Scientist: The target is a glutaredoxin-like protein from Actinomycetes: MADSQASTSPQSSDRQAIEVYWRPGCPFCRRLMRALRGSGLTLREVNIWEDAEAAARVRSVADGNETVPTVFIGDRALVNPSSRQVFAAIGHQPPPRLWDRLRGR

The starting nanobody, numbered sequentially along its chain, is: QVQLQESGGGLVQAGGSLRLSCAASGSTSLIRSLGWYRQAPGKEREFVAGITRGGSTHYADSVKGRFTISRDNDTVYLQMNSLKPEDTAVYYCAAAVPVPGLPNILEYYWGQGTQVTVSS

This is the structural model for those sequences.
């Protein structure tokens, strides 16, 4: 109880931010960001070609590669995810087929 | 389930060194990546360093050459040399674990943080 006031993760001070790490010329990045914006989500977009710290963060979760798009949401890192995987991670109400695919189908 | 416990933080003068440790327990065989993030008051959490299961290391440019991450089994270390006041922050150990059946999705587990204060 004494140290239970601190969470086991750093507290996000805002509505669970959706951070999309991308690079210029990435068609998967463009398609993903379009799908997410089209569903009404607000994105924090991070261009890894302009932010070496961001590129290193991607490498830390993508087996040393600068794989984009990579999405960070709360306590999850999603490497080259589908939009359905992002929706599931944030609890967004996806089309019914997304639930089937989230269960590994 | 992964639990992480940091230690080794403290107060140090600029130019000094500290060694942080993070002991992982629980389902540690599932951990894909271990690392460190830091957060100064009023600032966003930022990546510091990471080490993958295969042993590759990755560093934020702001610490490269000064900090060294290493691993011994389920304990990860951050050797911090040539510390600067700008390194003052709470340092959090982080473990990334694949979600079952979805290997491209990693769930982070965090320690409670350890304060590092670098005085001039």
């Amino acid at each position: 109880m004494a140290d239970s006031q601190a969470s086991t993760s750093p507290q996000s001070s805002d509505r669970q931010a959706i951070e999309v790490y991308w690079r210029p010329g990435c068609p998967f990045c463009r398609r993903l960001m379009r799908a997410l914006r089209g569903s009404g989500l607000t994105l924090r977009e991070v261009n890894i070609w302009e932010d070496a710290e961001a590129a290193a963060r991607v490498r830390s979760v993508a087996d040393g590669n600068e794989t984009v798009p990579t999405v960070f949401i709360g306590d999850r890192a999603l490497v080259n995810p589908s939009s359905r995987q992002v929706f599931a991670a944030i609890g967004h109400q996806p089309p019914p087929r997304l639930w089937d695919r989230l269960r590994g189908r | 389930q992964v639990q992480l416990q940091e230690s080794g933080g403290g107060l140090v003068q600029a130019g000094g060194s500290l060694r942080l440790s993070c002991a992982a327990s629980g389902s540690t065989s599932l951990i894909r990546s271990l690392g460190w993030y830091r957060q100064a008051p009023g600032k966003e959490r930022e990546f510091v360093a990471g080490i993958t299961r295969g042993g590759s290391t990755h560093y934020a440019d702001s610490v490269k050459g000064r900090f060294t991450i290493s691993r011994d089994n389920d304990t990860v270390y951050l050797q911090m040399n040539s510390l600067k006041p700008e390194d003052t922050a709470v340092y959090y150990c982080a473990a990334a674990v694949p979600v079952p059946g979805l290997p491209n999705i990693l769930e982070y587990y965090w320690g409670q943080g350890t304060q590092v204060t670098v005085s001039s």

Colleague: All structures and effects here are computed by comparing predicted complexes, and none is measured.

Scientist: What does L102->Q/Y108->M do in the binder's CDR3?

Colleague: The modelled interaction gets stronger, and this mutant becomes the baseline. L102 only grazed the target's Q85, whereas glutamine's amide hydrogen-bonds to it. M108 gives up tyrosine's packing on target F72 but keeps the packing and backbone hydrogen bond with D75. The pose also shifts, costing binder S33 and H58 contacts around target S60, so neither substitution can take sole credit.

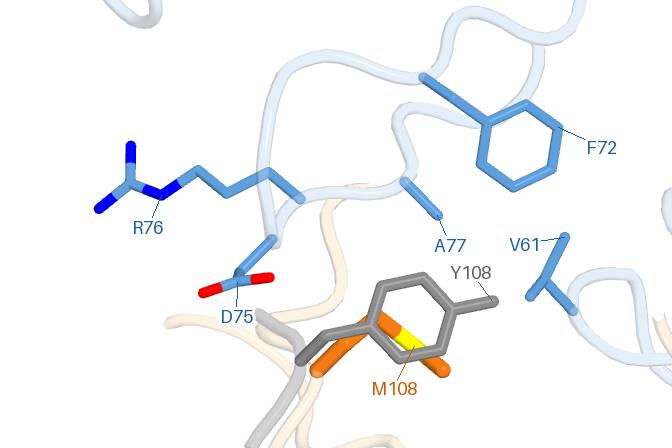
Y108->M near target F72 and D75, with the old side chain gray, the new one orange and target residues blue. In every panel, a dashed line is a polar contact in that particular model; some don't hold up in repeat predictions, and the text doesn't count them.

Scientist: And R32->K, in CDR1?

Colleague: Predicted binding is about the same, so R32 stays. Arginine hardly reached D63 in a target loop, and lysine forms a salt bridge with it. An exposed charge pair may gain little over contact with water.

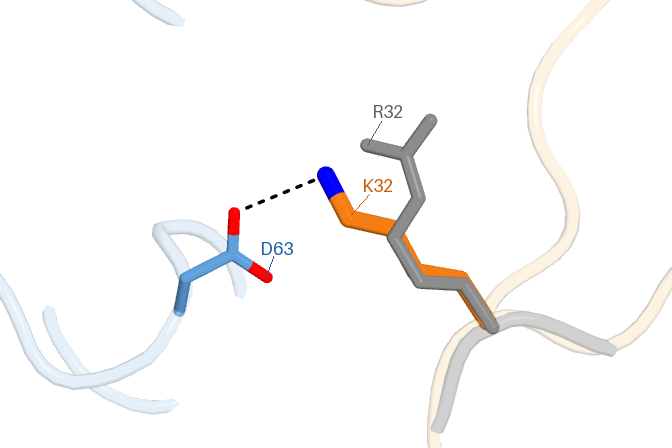
R32->K beside target D63, with the old binder laid onto the new pose.

Scientist: What about N104->D in CDR3?

Colleague: It is predicted to bind far worse and is dropped. Asparagine pairs backbone to backbone with V79 on a target strand, while its side chain hydrogen-bonds to V79's backbone and to Q85. Aspartate keeps the backbone pairing but loses both side-chain bonds, probably because it cannot donate a hydrogen bond. The pose moves, and binder Q102 loses its bond to Q85 too.

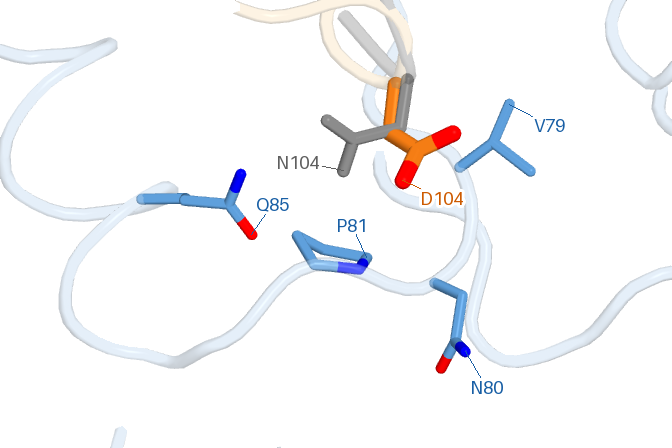
N104->D near target V79 and Q85.

Scientist: How does H58->D/N104->L, in CDR2 and CDR3, fare?

Colleague: Far worse in the prediction, so the baseline stands. Histidine's packing on target G64 and asparagine's hydrogen bonds are both at stake, but no reliable pose emerges, leaving the new contacts and the cause uncertain.

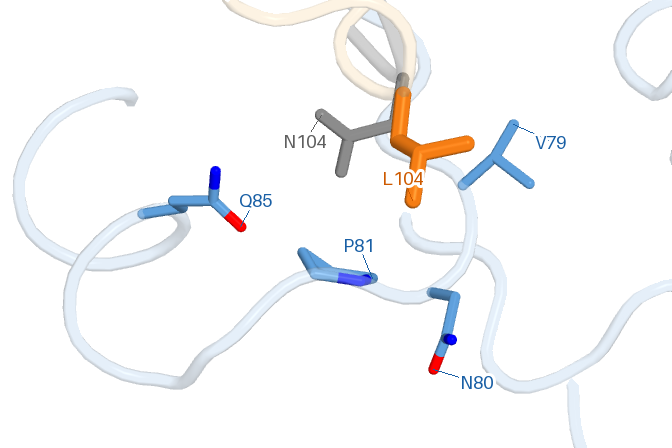
N104->L near target V79 and Q85.

Scientist: And H58->I alone?

Colleague: This mutant is predicted to bind better and becomes the baseline. Where histidine rested on target G64, isoleucine packs against A56 and R59 on a target helix. A branched hydrocarbon plausibly suits alanine's methyl group and arginine's nonpolar stem. Binder S33 also regains a hydrogen bond to the backbone of target S60, and binder T52 settles against target D63.

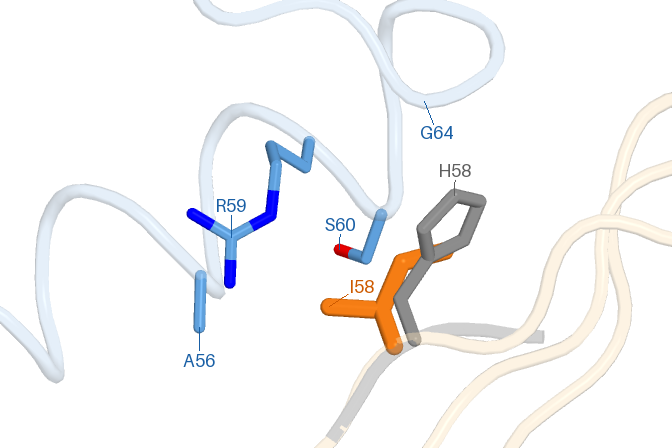
H58->I among target A56, R59, S60 and G64.

Scientist: What happens with I58->L/I105->T?

Colleague: The modelled interaction gets much weaker, and both are discarded. Leucine keeps target R59 but trades A56 for G64. In CDR3, I105 packed on target L78 and Q85, which the smaller, more polar threonine fails to do. Binder D61 and S62 also lose backbone hydrogen bonds to target E53. Lost nonpolar packing is a plausible cause, though the two effects can't be separated.

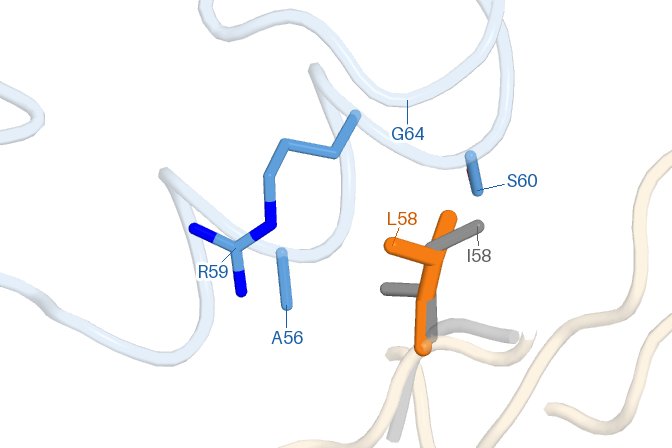
I58->L near target A56, R59 and G64.

Scientist: And R32->H/I58->Y?

Colleague: Predicted binding is far worse, so neither is kept. Histidine hydrogen-bonds to target D63, which arginine only brushed. Tyrosine leaves target A56, packs on R59, D63 and G64, and bonds to the backbone of the last two. Binder E46 comes near the like-charged target E53, but another such pairing eases, so the contacts don't readily explain the loss.

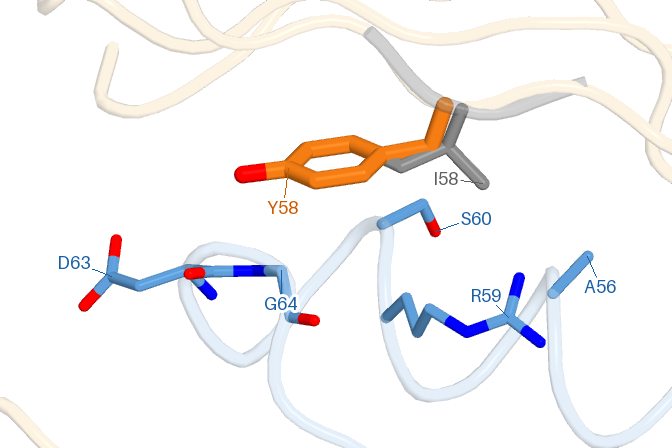
I58->Y near target R59, D63 and G64.

Scientist: What of I58->T/Y59->H, neighbors in CDR2?

Colleague: The modelled interaction gets weaker, and the baseline holds. Threonine still packs on target A56 and R59, while histidine, like the tyrosine before it, scarcely meets them. Binder D61 loses its backbone bond to target E53. Threonine's smaller nonpolar surface may contribute, but it isn't tested alone.

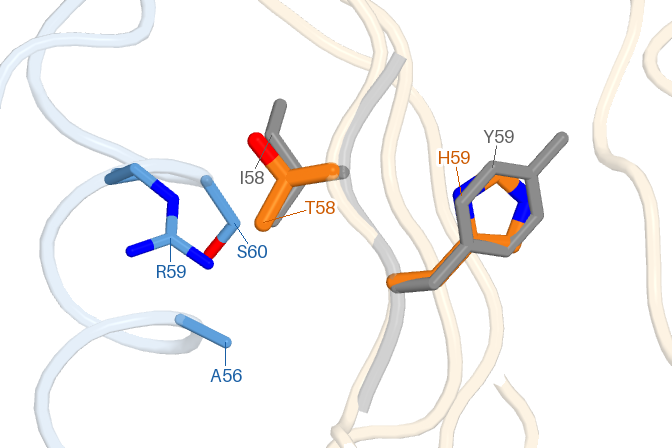
I58->T/Y59->H near target A56, R59 and S60.

Scientist: How about N104->V?

Colleague: It is predicted to bind worse, so asparagine remains. Valine packs on target P81 and Q85 but loses all of asparagine's hydrogen bonds, even the backbone pairing with V79. Binder Q102's bond to Q85 goes as well. Packing seems a poor exchange for that polar network.

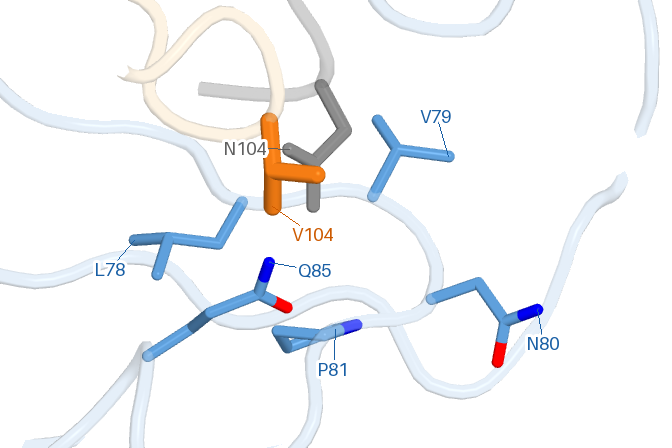
N104->V near target V79, P81 and Q85.

Scientist: And I58->V/L106->S?

Colleague: Weaker in the model, and not carried forward. Valine preserves isoleucine's contacts with target A56 and R59. In CDR3, serine keeps the backbone pairing with target A77 but loses leucine's packing on V61. That missing hydrophobic contact is the likelier cause, although the shorter valine could contribute.

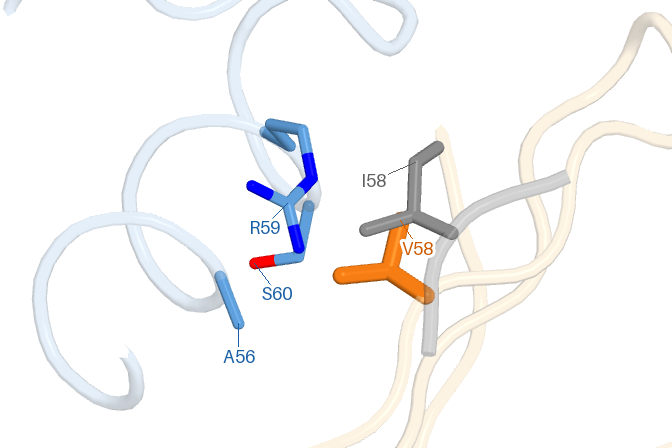
I58->V near target A56, R59 and S60.

Scientist: What does V99->I/N104->E do, both in CDR3?

Colleague: The mutant is predicted to bind worse and is set aside. Isoleucine packs on target R76, which valine hardly reached. Glutamate retains the backbone pairing with target V79 and a bond to Q85, but lacks asparagine's side-chain bond to V79's backbone, consistent with the need for a donor. Binder Q102 again loses its bond to Q85.

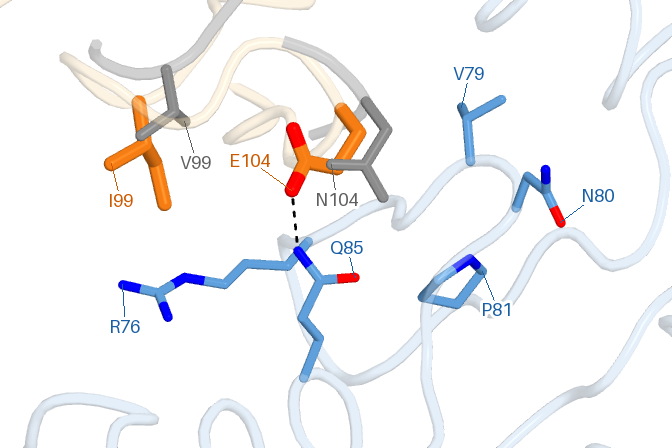
V99->I/N104->E near target R76, V79 and Q85.

Scientist: And V99->Q/N104->T?

Colleague: The modelled interaction weakens, leaving the baseline as it is. Glutamine, like valine, only skims target R76. Threonine pairs with and packs on target V79, but both of asparagine's side-chain bonds vanish, along with binder Q102's. A hydroxyl can donate, so reach and geometry probably matter too.

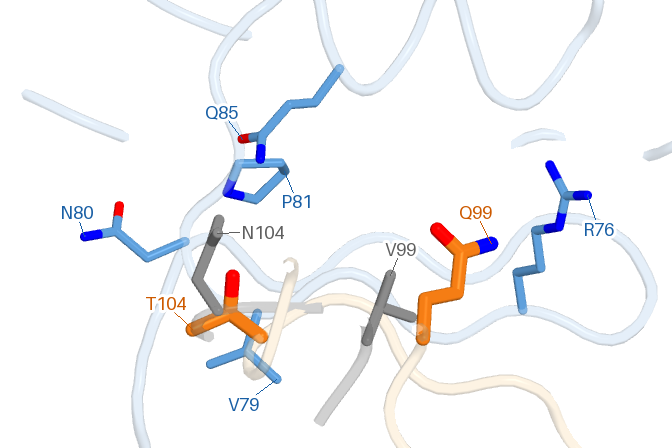
V99->Q/N104->T near target R76, V79 and Q85.

Scientist: What about N104->S/I105->F?

Colleague: Predicted binding gets much worse, and neither stays. Serine retains only the backbone pairing with target V79, and binder Q102's bond to Q85 is lost. Phenylalanine keeps isoleucine's contacts with target L78 and Q85 and adds P81. The lost hydrogen bonds may outweigh that packing, or the ring may fit poorly.

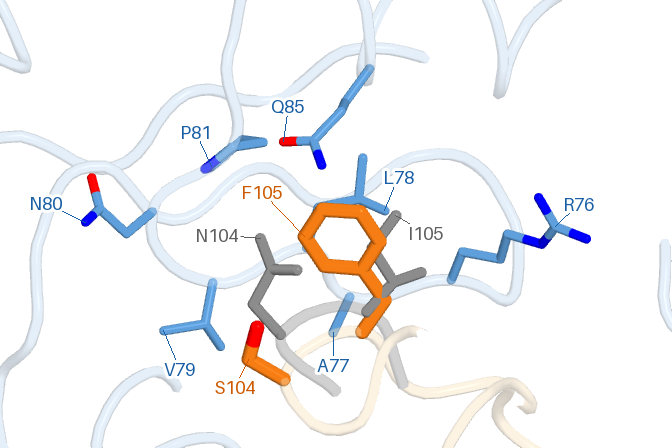
N104->S/I105->F near target L78, V79, P81 and Q85.

Scientist: And L106->W?

Colleague: It is predicted to bind far worse, so leucine is retained. Tryptophan keeps the backbone pairing with target A77, packs on that residue and hydrogen-bonds to V61's backbone, but loses leucine's packing on V61. Serine lost that packing too, suggesting the site needs a medium-sized aliphatic side chain.

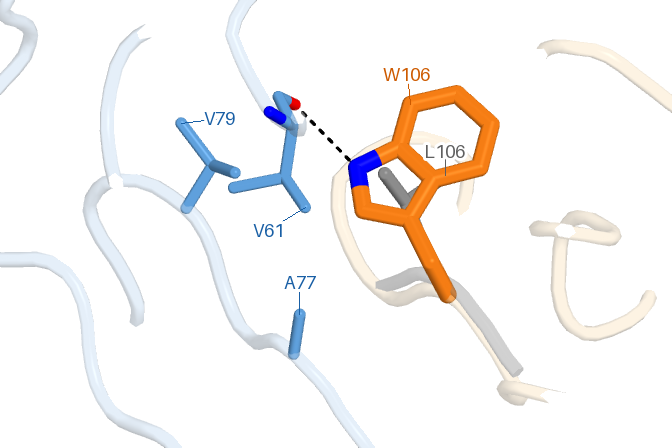
L106->W among target V61, A77 and V79.

Scientist: What does S56->K do in CDR2?

Colleague: The modelled interaction is essentially unchanged, and the substitution isn't adopted. Serine had no consistent contact, while lysine reaches the backbone of target D63 with a hydrogen bond. Losses may offset this: binder S33 and T52 release target S60 and D63, and binder I58 moves from target A56 to G64.

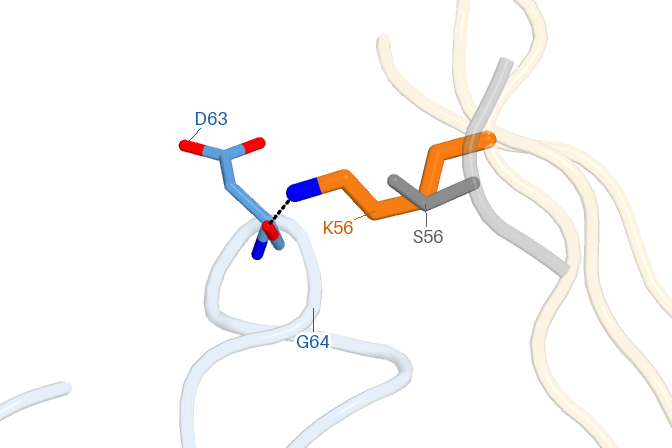
S56->K beside target D63 and G64.

Scientist: And R32->L?

Colleague: Predicted binding stays about level, and the baseline keeps arginine. Leucine makes no lasting contact, but arginine's touch on target D63 was marginal, so there seems little to lose.

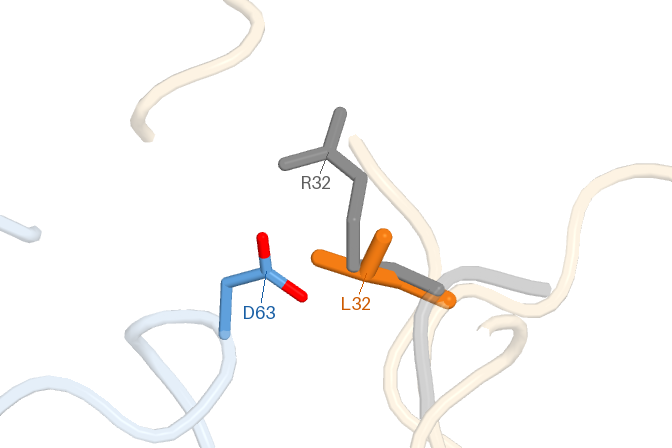
R32->L near target D63.

Scientist: How does S33->I/S56->K, in CDR1 and CDR2, fare?

Colleague: The modelled interaction gets stronger, making this the baseline. Isoleucine trades serine's hydrogen bond to the backbone of target S60 for packing on V61, the valine that binder L106 also contacts. Lysine again bonds to target D63's backbone. Binder Y37 gains a hydrogen bond to target S60, while binder I58 shifts from target A56 toward D63. Since S56->K alone was neutral, the gain probably comes from I33's hydrophobic contact, by itself or together with the lysine.

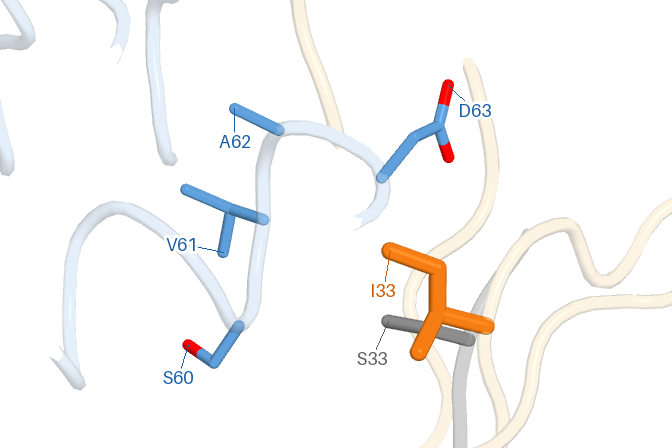
S33->I near target S60, V61 and D63.

Scientist: What about L106->A/E107->F in CDR3?

Colleague: The prediction is far worse, and both are rejected. The substitutions remove the leucine that packed on target V61 and the glutamate that formed a salt bridge with R76. Either could matter, but the model finds no trustworthy pose, so the explanation is tentative.

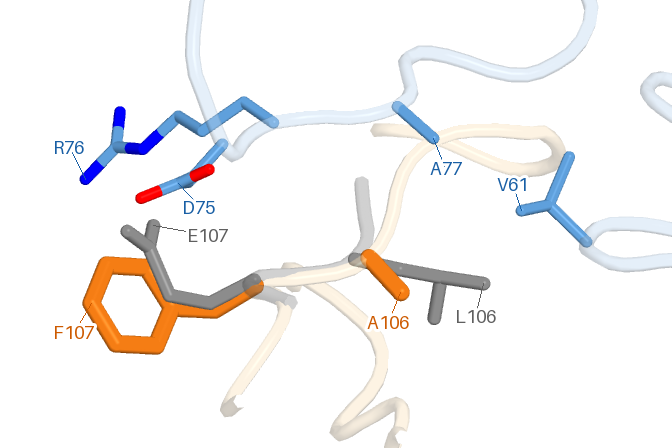
L106->A/E107->F laid onto the earlier design's pose, near target V61, R76 and A77.

Scientist: And R32->K/N104->L?

Colleague: This mutant is predicted to bind much worse and is not kept. Lysine again forms a salt bridge with target D63, but leucine loses all of asparagine's hydrogen bonds and only grazes the target strand. Binder Q102 and I105 both lose their hold on target Q85. R32->K was neutral on an earlier baseline, which points to N104->L.

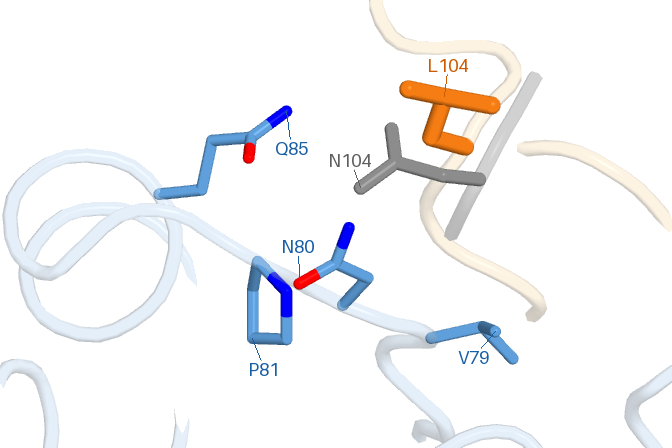
N104->L near target V79 and Q85.

Scientist: Which design comes out best overall?

Colleague: The one carrying S33->I/S56->K/H58->I/L102->Q/Y108->M, which is predicted to bind far better than the start and has a confidently modelled interface.

Its sequence is: QVQLQESGGGLVQAGGSLRLSCAASGSTSLIRILGWYRQAPGKEREFVAGITRGGKTIYADSVKGRFTISRDNDTVYLQMNSLKPEDTAVYYCAAAVPVPGQPNILEMYWGQGTQVTVSS

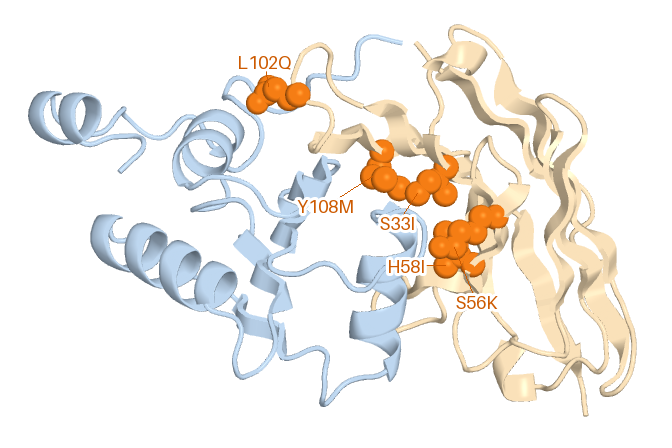
The whole final complex, with the target pale blue, the binder pale orange and side chains that differ from the start as orange spheres.

Scientist: So what does this target want from a binder?

Colleague: The predictions favor a CDR3 that runs along the target's D75 to V79 stretch, with binder positions 104, 106 and 108 pairing backbone to backbone with V79, A77 and D75. Position 104 favors asparagine, whose amide bridges target V79 and Q85. Every mutant replacing it does worse, and wherever there is a reliable pose, binder Q102's bond to Q85 goes too.

They also favor medium-sized aliphatic side chains: binder I33 and L106 on target V61, I105 on target L78 and Q85, and I58 against target R59. Binder E107 supplies a salt bridge to target R76, though neither it nor I105 is tested alone.

The changes to avoid are acidic, hydroxyl or nonpolar replacements at binder 104, and much larger or smaller side chains at 106. Added polar contacts to target D63 bring no predicted gain by themselves, and are no reason to give up well-fitted packing or the bonds around N104.